Recognition of an NTF2 family protein by a helical minibinder

A surface that mixes aromatic rings with polar side chains and exposed backbone poses a double problem: a partner must cover the nonpolar atoms while compensating the polar ones for the water they lose. The site studied here, on a nuclear transport factor 2 family protein from Actinomycetes, was such a surface. All structures and outcomes below were predicted by a structural model and, though plausible, have not been verified by experiment.

The target had this sequence: MTNKTVAGTLTALDRLEIQELTTGYGVHHDRRDFASLRECFTPDATYIMHITDGPTFGPHQGPVAIVGQIQAFKESQNDVRRHHISNIQIEPLGDDIASVLSYVLVSASDIDGLAIKTVGTYADTVVRTPAGWRIARKELQLDSTF

The starting binder, 81 residues long, was: SEEDEGLSPEQRRRRIKQRTLLAGMVLIYALSDRIAEEPSPELEAVLAAAIEGSRDLQAGELSSADADALFASLYEEYVER

Computed backbone of the complex, before any changes:
Amino acid sequence: MTNKTVAGTLTALDRLEIQELTTGYGVHHDRRDFASLRECFTPDATYIMHITDGPTFGPHQGPVAIVGQIQAFKESQNDVRRHHISNIQIEPLGDDIASVLSYVLVSASDIDGLAIKTVGTYADTVVRTPAGWRIARKELQLDSTF
Amino acid sequence: SEEDEGLSPEQRRRRIKQRTLLAGMVLIYALSDRIAEEPSPELEAVLAAAIEGSRDLQAGELSSADADALFASLYEEYVER
């Protein structure tokens, strides 16, 4: 009896809001807008980062821990980075929950030029809350260190 | 898999630098985690040193060998203890 298409439906507005949440994460990250970045997550959200042939970082639990780690890594960087999030695929898991696959390309620029620093895939779980859609789980698989 | 075979000296140096940068990330992660569990001015200063070391490595102002020694020393003293 299980059919993912039947298990839940999302309106067109839901899909647009989920896309804005997904890409907004990258914008807040790049702007160092840590308050908005924390607001992307549910209070009990988890974040895991895997580096191919490298370590796994996490899981971190809660927006403060998640964003604190992001901030610490950003402070070790001496270039300008942008998260280009694309290829967003939204799969409803219920009326108030969806999985979201997306790609990320991280560009880095400095006085010496522009480079692609790393690429990867996000596997997210997003949930509807009274305040809107929020990330309950984010799993990043990076092809190389950043 | 032929990842290491045929690498030029330049490609080997790049791979060493990447591994050293990753060691710095592991140290930064571990220190941040300990500070989140129990804040400490000493650990915060060590975290700042790890962050600066990673920045210096990326800028070419610290060699991969010196950065690796720094990261390993700080990890052993402040993370494993």
């Amino acid at each position: 009896m299980t059919n993912k298409t039947v298990a839940g439906t999302l309106t067109a507005l839901d899909r647009l809001e989920i896309q804005e949440l997904t890409t907004g994460y990258g914008v807040h990250h790049d702007r160092r807008d840590f308050a908005s970045l924390r607001e992307c997550f549910t209070p009990d959200a988890t974040y895991i980062m895997h580096i191919t042939d490298g370590p796994t970082f996490g899981p971190h639990q809660g927006p403060v821990a998640i964003v604190g780690q992001i901030q610490a890594f950003k402070e070790s960087q001496n270039d300008v980075r942008r998260h280009h999030i694309s290829n967003i695929q939204i799969e409803p898991l219920g009326d108030d929950i969806a999985s979201v696959l997306s790609y990320v390309l991280v560009s880095a620029s400095d006085i010496d030029g522009l480079a692609i620093k790393t690429v990867g895939t996000y596997a997210d779980t997003v949930v509807r809350t009274p305040a809107g859609w929020r990330i309950a789980r984010k799993e990043l698989q990076l092809d190389s260190t950043f | 898999s032929e990842e290491d075979e045929g690498l030029s000296p330049e490609q080997r140096r790049r791979r060493i630098k990447q591994r050293t940068l990753l060691a710095g990330m592991v140290l930064i992660y571990a220190l941040s985690d300990r500070i989140a569990e129990e804040p400490s001015p000493e650990l915060e200063a060590v975290l700042a040193a790890a962050i600066e070391g990673s920045r210096d490595l990326q800028a070419g102002e610290l060699s991969s060998a010196d950065a690796d020694a720094l990261f390993a020393s700080l990890y052993e003293e402040y993370v494993e203890r």

The binder's first helix laid Leu22, Met25, Val26, Ile28 and Tyr29 over a largely nonpolar patch around the target's Pro55, Phe57, Phe73 and Phe146. Its second helix brought Ile51, Arg55 and Gln58 to a polar stretch of the target, from Glu75 to Asn78, where a helix ran into a loop. A script chose the replacements, and each variant was compared with the working design, meaning the best one found up to that point.

Ile28Asn ranked far worse than the starting design. The isoleucine had rested against the target's Ala72 and Phe73, and with asparagine there the binder could not be placed reliably. The two side chains are similar in size, so the likely cost lay in setting a polar amide against a methyl group and an aromatic ring.

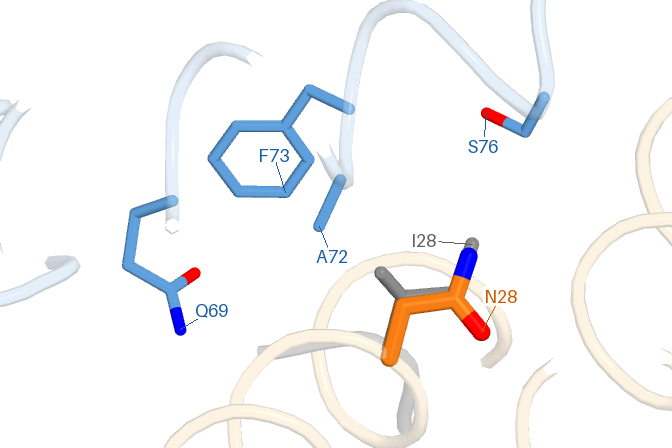
Ile28Asn near the target's Ala72 and Phe73, with the old side chain gray, the new one orange and target residues blue. These views use one predicted model apiece and draw its polar contacts as dashes; the text counts only contacts that most of the models share.

Leu22Val/Ile51Glu/Arg55Met also ranked far worse, and no dependable complex emerged. Leu22 had touched the target's Pro55 and Thr145, binder Ile51 had lain against Glu75 and Ser76, and Arg55 had hydrogen-bonded to the backbone of Glu75 and Gln77. A methionine side chain cannot donate those bonds, and a glutamate might repel Glu75, but the effects could not be separated.

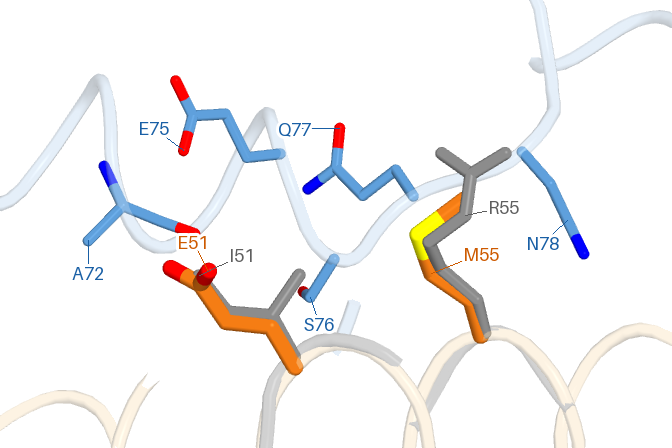
Arg55Met and Ile51Glu, overlaid on the earlier pose, with the target's Glu75 to Asn78.

With Ala59Pro, the design ranked far worse. The alanine had only grazed the target's Asn78, yet the binder's placement became uncertain. Proline lacks a backbone amide hydrogen and restricts the chain, so it may have distorted the second helix beside the binder's Arg55 and Gln58.

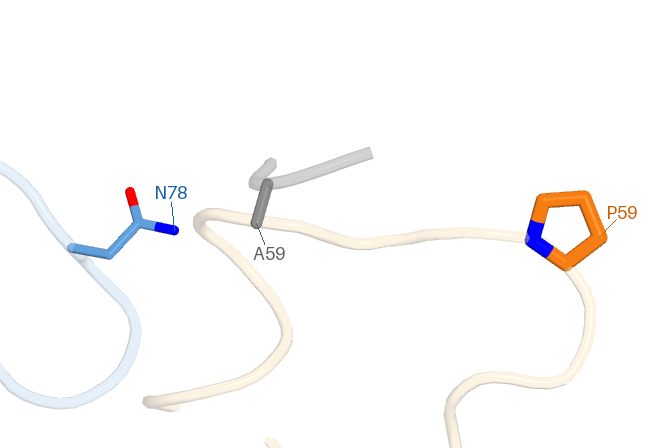
Ala59Pro, overlaid on the earlier pose, beside the target's Asn78.

A far worse ranking followed Val26Ile/Ser32Lys/Arg55Lys, which left the binding geometry unresolved. Val26 had sat on the target's Pro55 and Phe57, while Ser32 had scarcely reached Gln69 and Ala72. Lysine kept the charge of Arg55 but lacked its broad guanidinium group, which suits bridging between backbone carbonyls. That loss, or the added bulk at the other positions, could have been responsible.

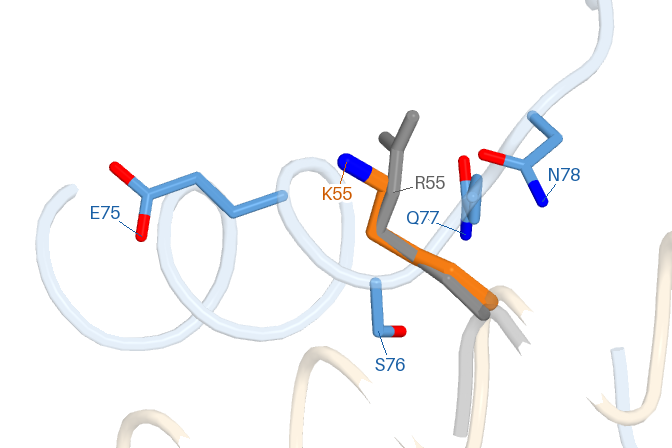
Arg55Lys with the target's Glu75, Ser76, Gln77 and Asn78.

Leu22Tyr/Ile28Leu/Ser32Asp ranked far worse as well, without a trustworthy arrangement of the chains. Leucine moved the branch point of the side chain facing the target's Ala72 and Phe73, aspartate brought a charge near Gln69, and tyrosine enlarged the residue beside Pro55. No single replacement could be blamed.

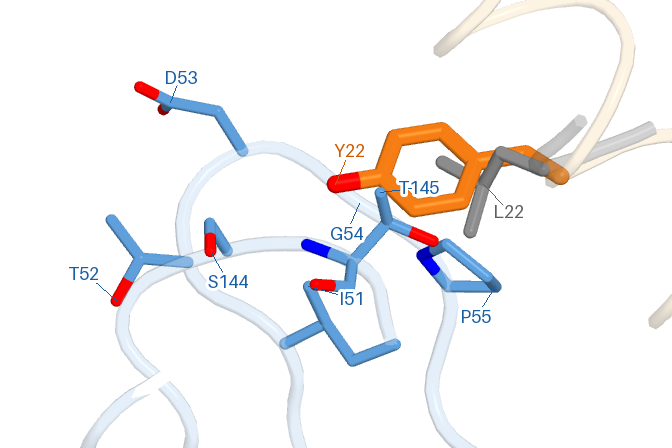
Leu22Tyr among the target's Ile51, Gly54, Pro55 and Thr145.

Gln58Leu alone was enough to rank far worse. The glutamine had hydrogen-bonded to the backbone of the target's Ser76, which a leucine side chain cannot do, and the variant found no convincing position. This suggested that the bond helped to locate the second helix.

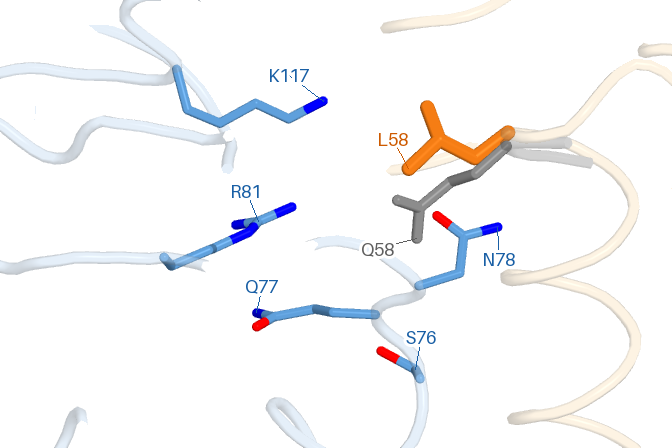
Gln58Leu, overlaid on the earlier pose, with the target's Ser76, Gln77 and Arg81.

Gln58Tyr ranked worse, though less severely. The tyrosine lay against the target's Ser76 and Gln77 and hydrogen-bonded to Arg81 and the backbone of Phe146, but the bond to the Ser76 backbone was gone. The new interactions apparently did not make up for it.

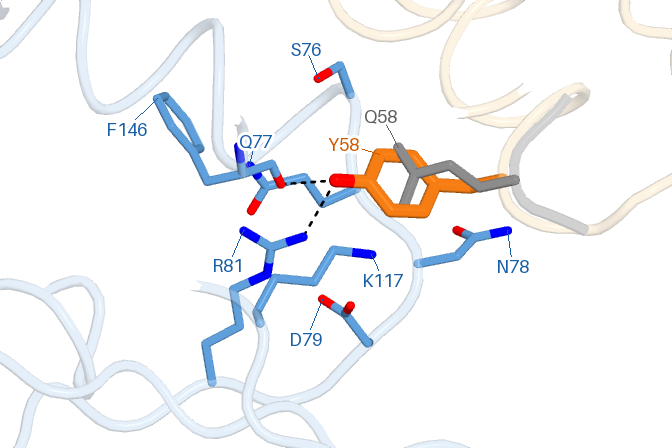
Gln58Tyr with the target's Ser76, Gln77, Arg81 and Phe146.

The variant Met25Val/Tyr29Thr/Ala59Asn ranked far worse and could not be positioned with confidence. Met25 had reached among the target's Phe57, Phe73 and Phe146, and Tyr29 had spanned Phe57, His60, Gln69 and Phe73 while hydrogen-bonding to the Gly58 backbone. Short, beta-branched residues probably fell short of these partners, and they also suit helices poorly, although none of the replacements was tested alone.

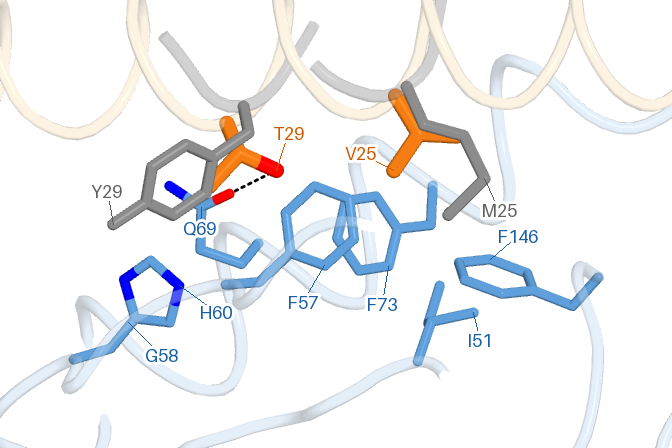
Tyr29Thr and Met25Val facing the target's Phe57, His60, Phe73 and Phe146.

Met25Trp/Arg55Gln/Ala59Leu likewise ranked far worse, again with no reliable complex. A rigid indole may not have fitted where flexible methionine had lain among the target's phenylalanines. Equally, glutamine lacked the reach and charge of Arg55, so the cause remained open.

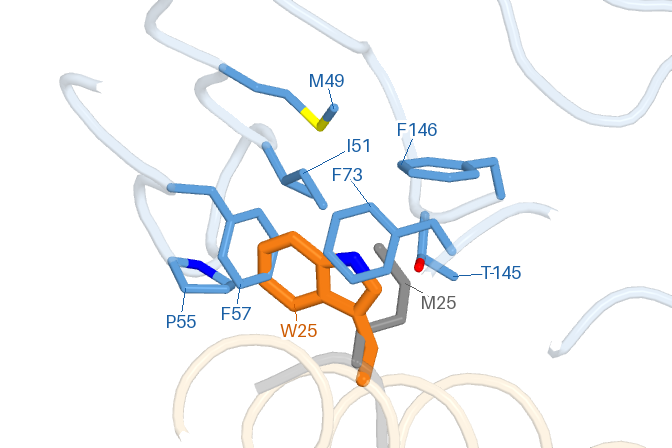
Met25Trp, overlaid on the earlier pose, with the target's Phe57, Phe73 and Phe146.

The binder replacement Ile51His ranked worse. Histidine kept contact with the target's Glu75, reached Ala72, and hydrogen-bonded to Ser76 where isoleucine had simply leaned on it. Elsewhere, Leu22 gained contact with the target's own Ile51, but Arg55 lost its bond to the Gln77 backbone. The ring may have shifted the second helix enough to disturb a more useful interaction.

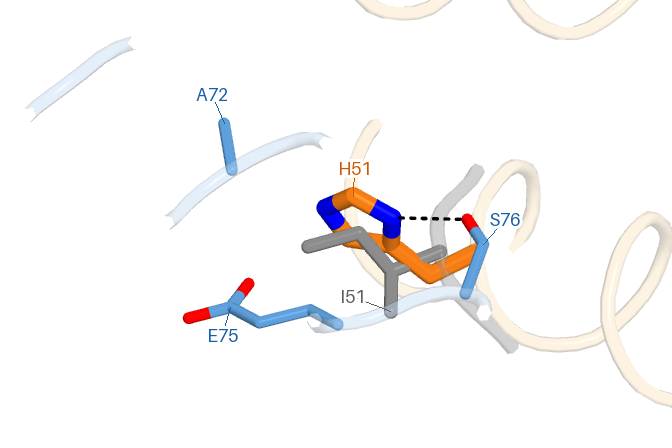
Ile51His beside the target's Ala72, Glu75 and Ser76.

Ser32Val ranked better and displaced the starting sequence as the working design. Where serine had hardly met the target, valine settled against Gln69. A small nonpolar side chain plausibly extended the covered surface without introducing a charge, as the lysine and aspartate in earlier combinations had done.

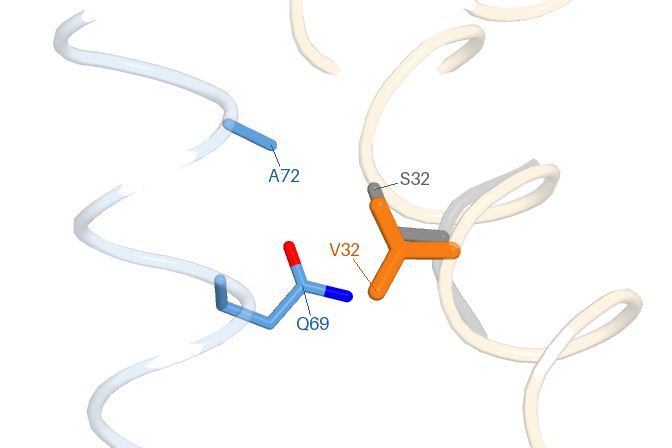
Ser32Val with the target's Gln69 and Ala72.

Added to that design, Tyr29Glu ranked far better and was carried forward. Glutamate retained contact with the target's Phe57, His60 and Gln69, the hydrogen bond to the Gly58 backbone, and the bond that the residue's own backbone was by then making to Gln69. It also gained a hydrogen bond to His60. A carboxylate is a good acceptor for both a backbone amide and an imidazole, so this spot seemed to reward polar complementarity over aromatic bulk.

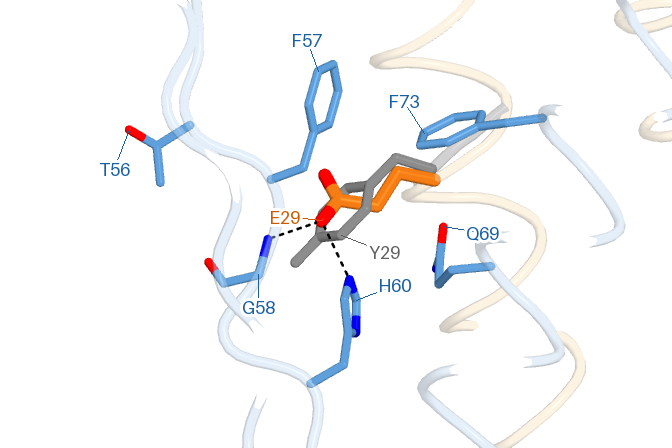
Tyr29Glu with the target's Phe57, Gly58, His60 and Gln69.

Val26Lys left the ranking about the same and was not kept. Lysine preserved the contacts with the target's Pro55 and Phe57, presumably through its methylene groups, and added a hydrogen bond to the Thr56 backbone, while Leu22 gained contact with Phe57. The new bond may have been worth little more than the bonds to water it replaced.

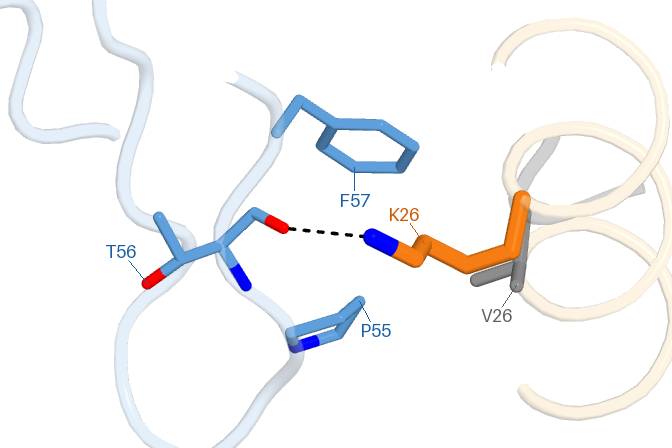
Val26Lys over the target's Pro55, Thr56 and Phe57.

Glu61Arg made no appreciable difference, and the working design stood. Neither side chain at this binder loop position had lasting contact with the target, which probably explained why even a reversal of charge was tolerated.

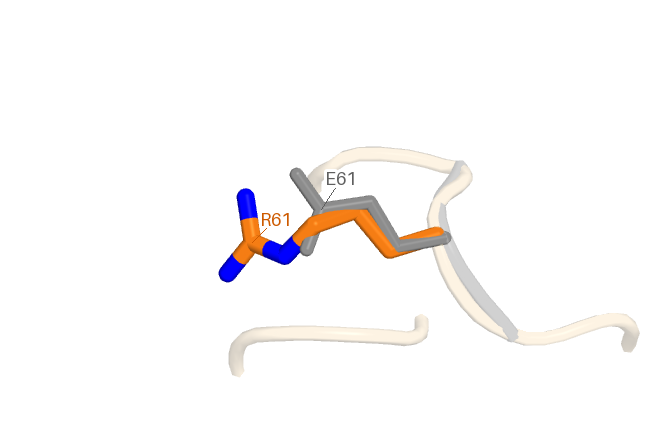
Glu61Arg, with no target residue near enough to be drawn.

Leu22Tyr/Ile51Ala/Gln58Arg ranked better and became the working design. Tyr22 kept the contacts with the target's Pro55 and Thr145, extended to its Ile51 and Gly54, and hydrogen-bonded to the Thr145 backbone. Ala51 still touched Glu75 and Ser76. Arg58 lay along Gln77 and bonded to the backbone of Phe146 while preserving the bond to the Ser76 backbone, although it came close to the like charges of the target's Arg81 and Lys117.

Neighboring binder residues adjusted too. Ser54 now met the target's Ser76 and bonded to its backbone, perhaps because alanine let the helix approach more closely. Arg55 came to rest against Gln77 but lost its side-chain bonds to that residue's backbone and to Asn78, and Val26 parted from Pro55. The gain belonged to the replacements as a group, though it showed that Tyr22, earlier part of a poor variant, could be accommodated.

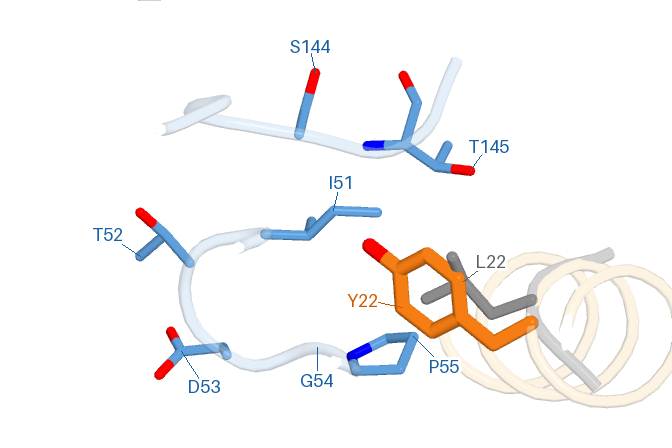
Leu22Tyr with the target's Ile51, Gly54, Pro55 and Thr145.

Ser54Val ranked about level with the working design and was not adopted. Valine stayed against the target's Ser76 but gave up the hydrogen bond to its backbone, while Val26 regained Pro55. Either the serine's bond contributed little or the nonpolar contacts offset its loss.

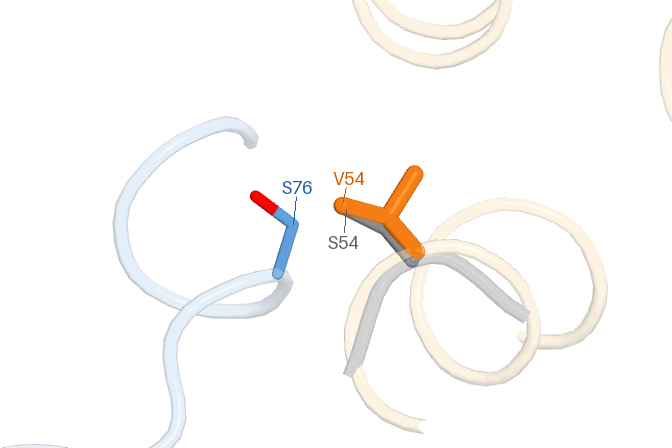
Ser54Val beside the target's Ser76.

The best design overall thus carried Leu22Tyr/Tyr29Glu/Ser32Val/Ile51Ala/Gln58Arg. It ranked far better than the start, and its interface was predicted with confidence.

Its sequence was: SEEDEGLSPEQRRRRIKQRTLYAGMVLIEALVDRIAEEPSPELEAVLAAAAEGSRDLRAGELSSADADALFASLYEEYVER

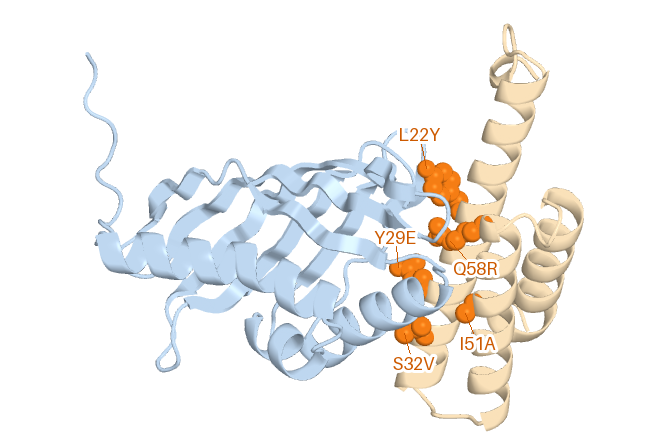
The final complex, with the target pale blue, the binder pale orange and the side chains that differ from the start as orange spheres.

On the binder's first helix, the predictions favored a nonpolar center with polar groups at its rim. Met25 and Ile28 covered the target's phenylalanines, supported by Val26. Glutamate at position 29, bonded to the target's His60 and Gly58 backbone, gave the largest single gain, and a small nonpolar residue at 32 helped beside Gln69. Tyrosine at 22 suited the surface around Pro55 and Thr145, at least in company with Ala51 and Arg58.

On the second helix, they favored long hydrogen-bond donors directed at the target's backbone: arginine at 55, and glutamine or arginine at 58 to reach Ser76, with a nonpolar residue at 51. They disfavored asparagine at 28, histidine at 51, proline at 59, and side chains at 58 that gave up the Ser76 bond. Replacing Met25 or Arg55 also looked risky, though both were changed only in combinations. Extra hydrogen bonds did not by themselves improve predicted binding, and fared poorly in the single replacements that sacrificed an existing bond to the backbone from position 55 or 58.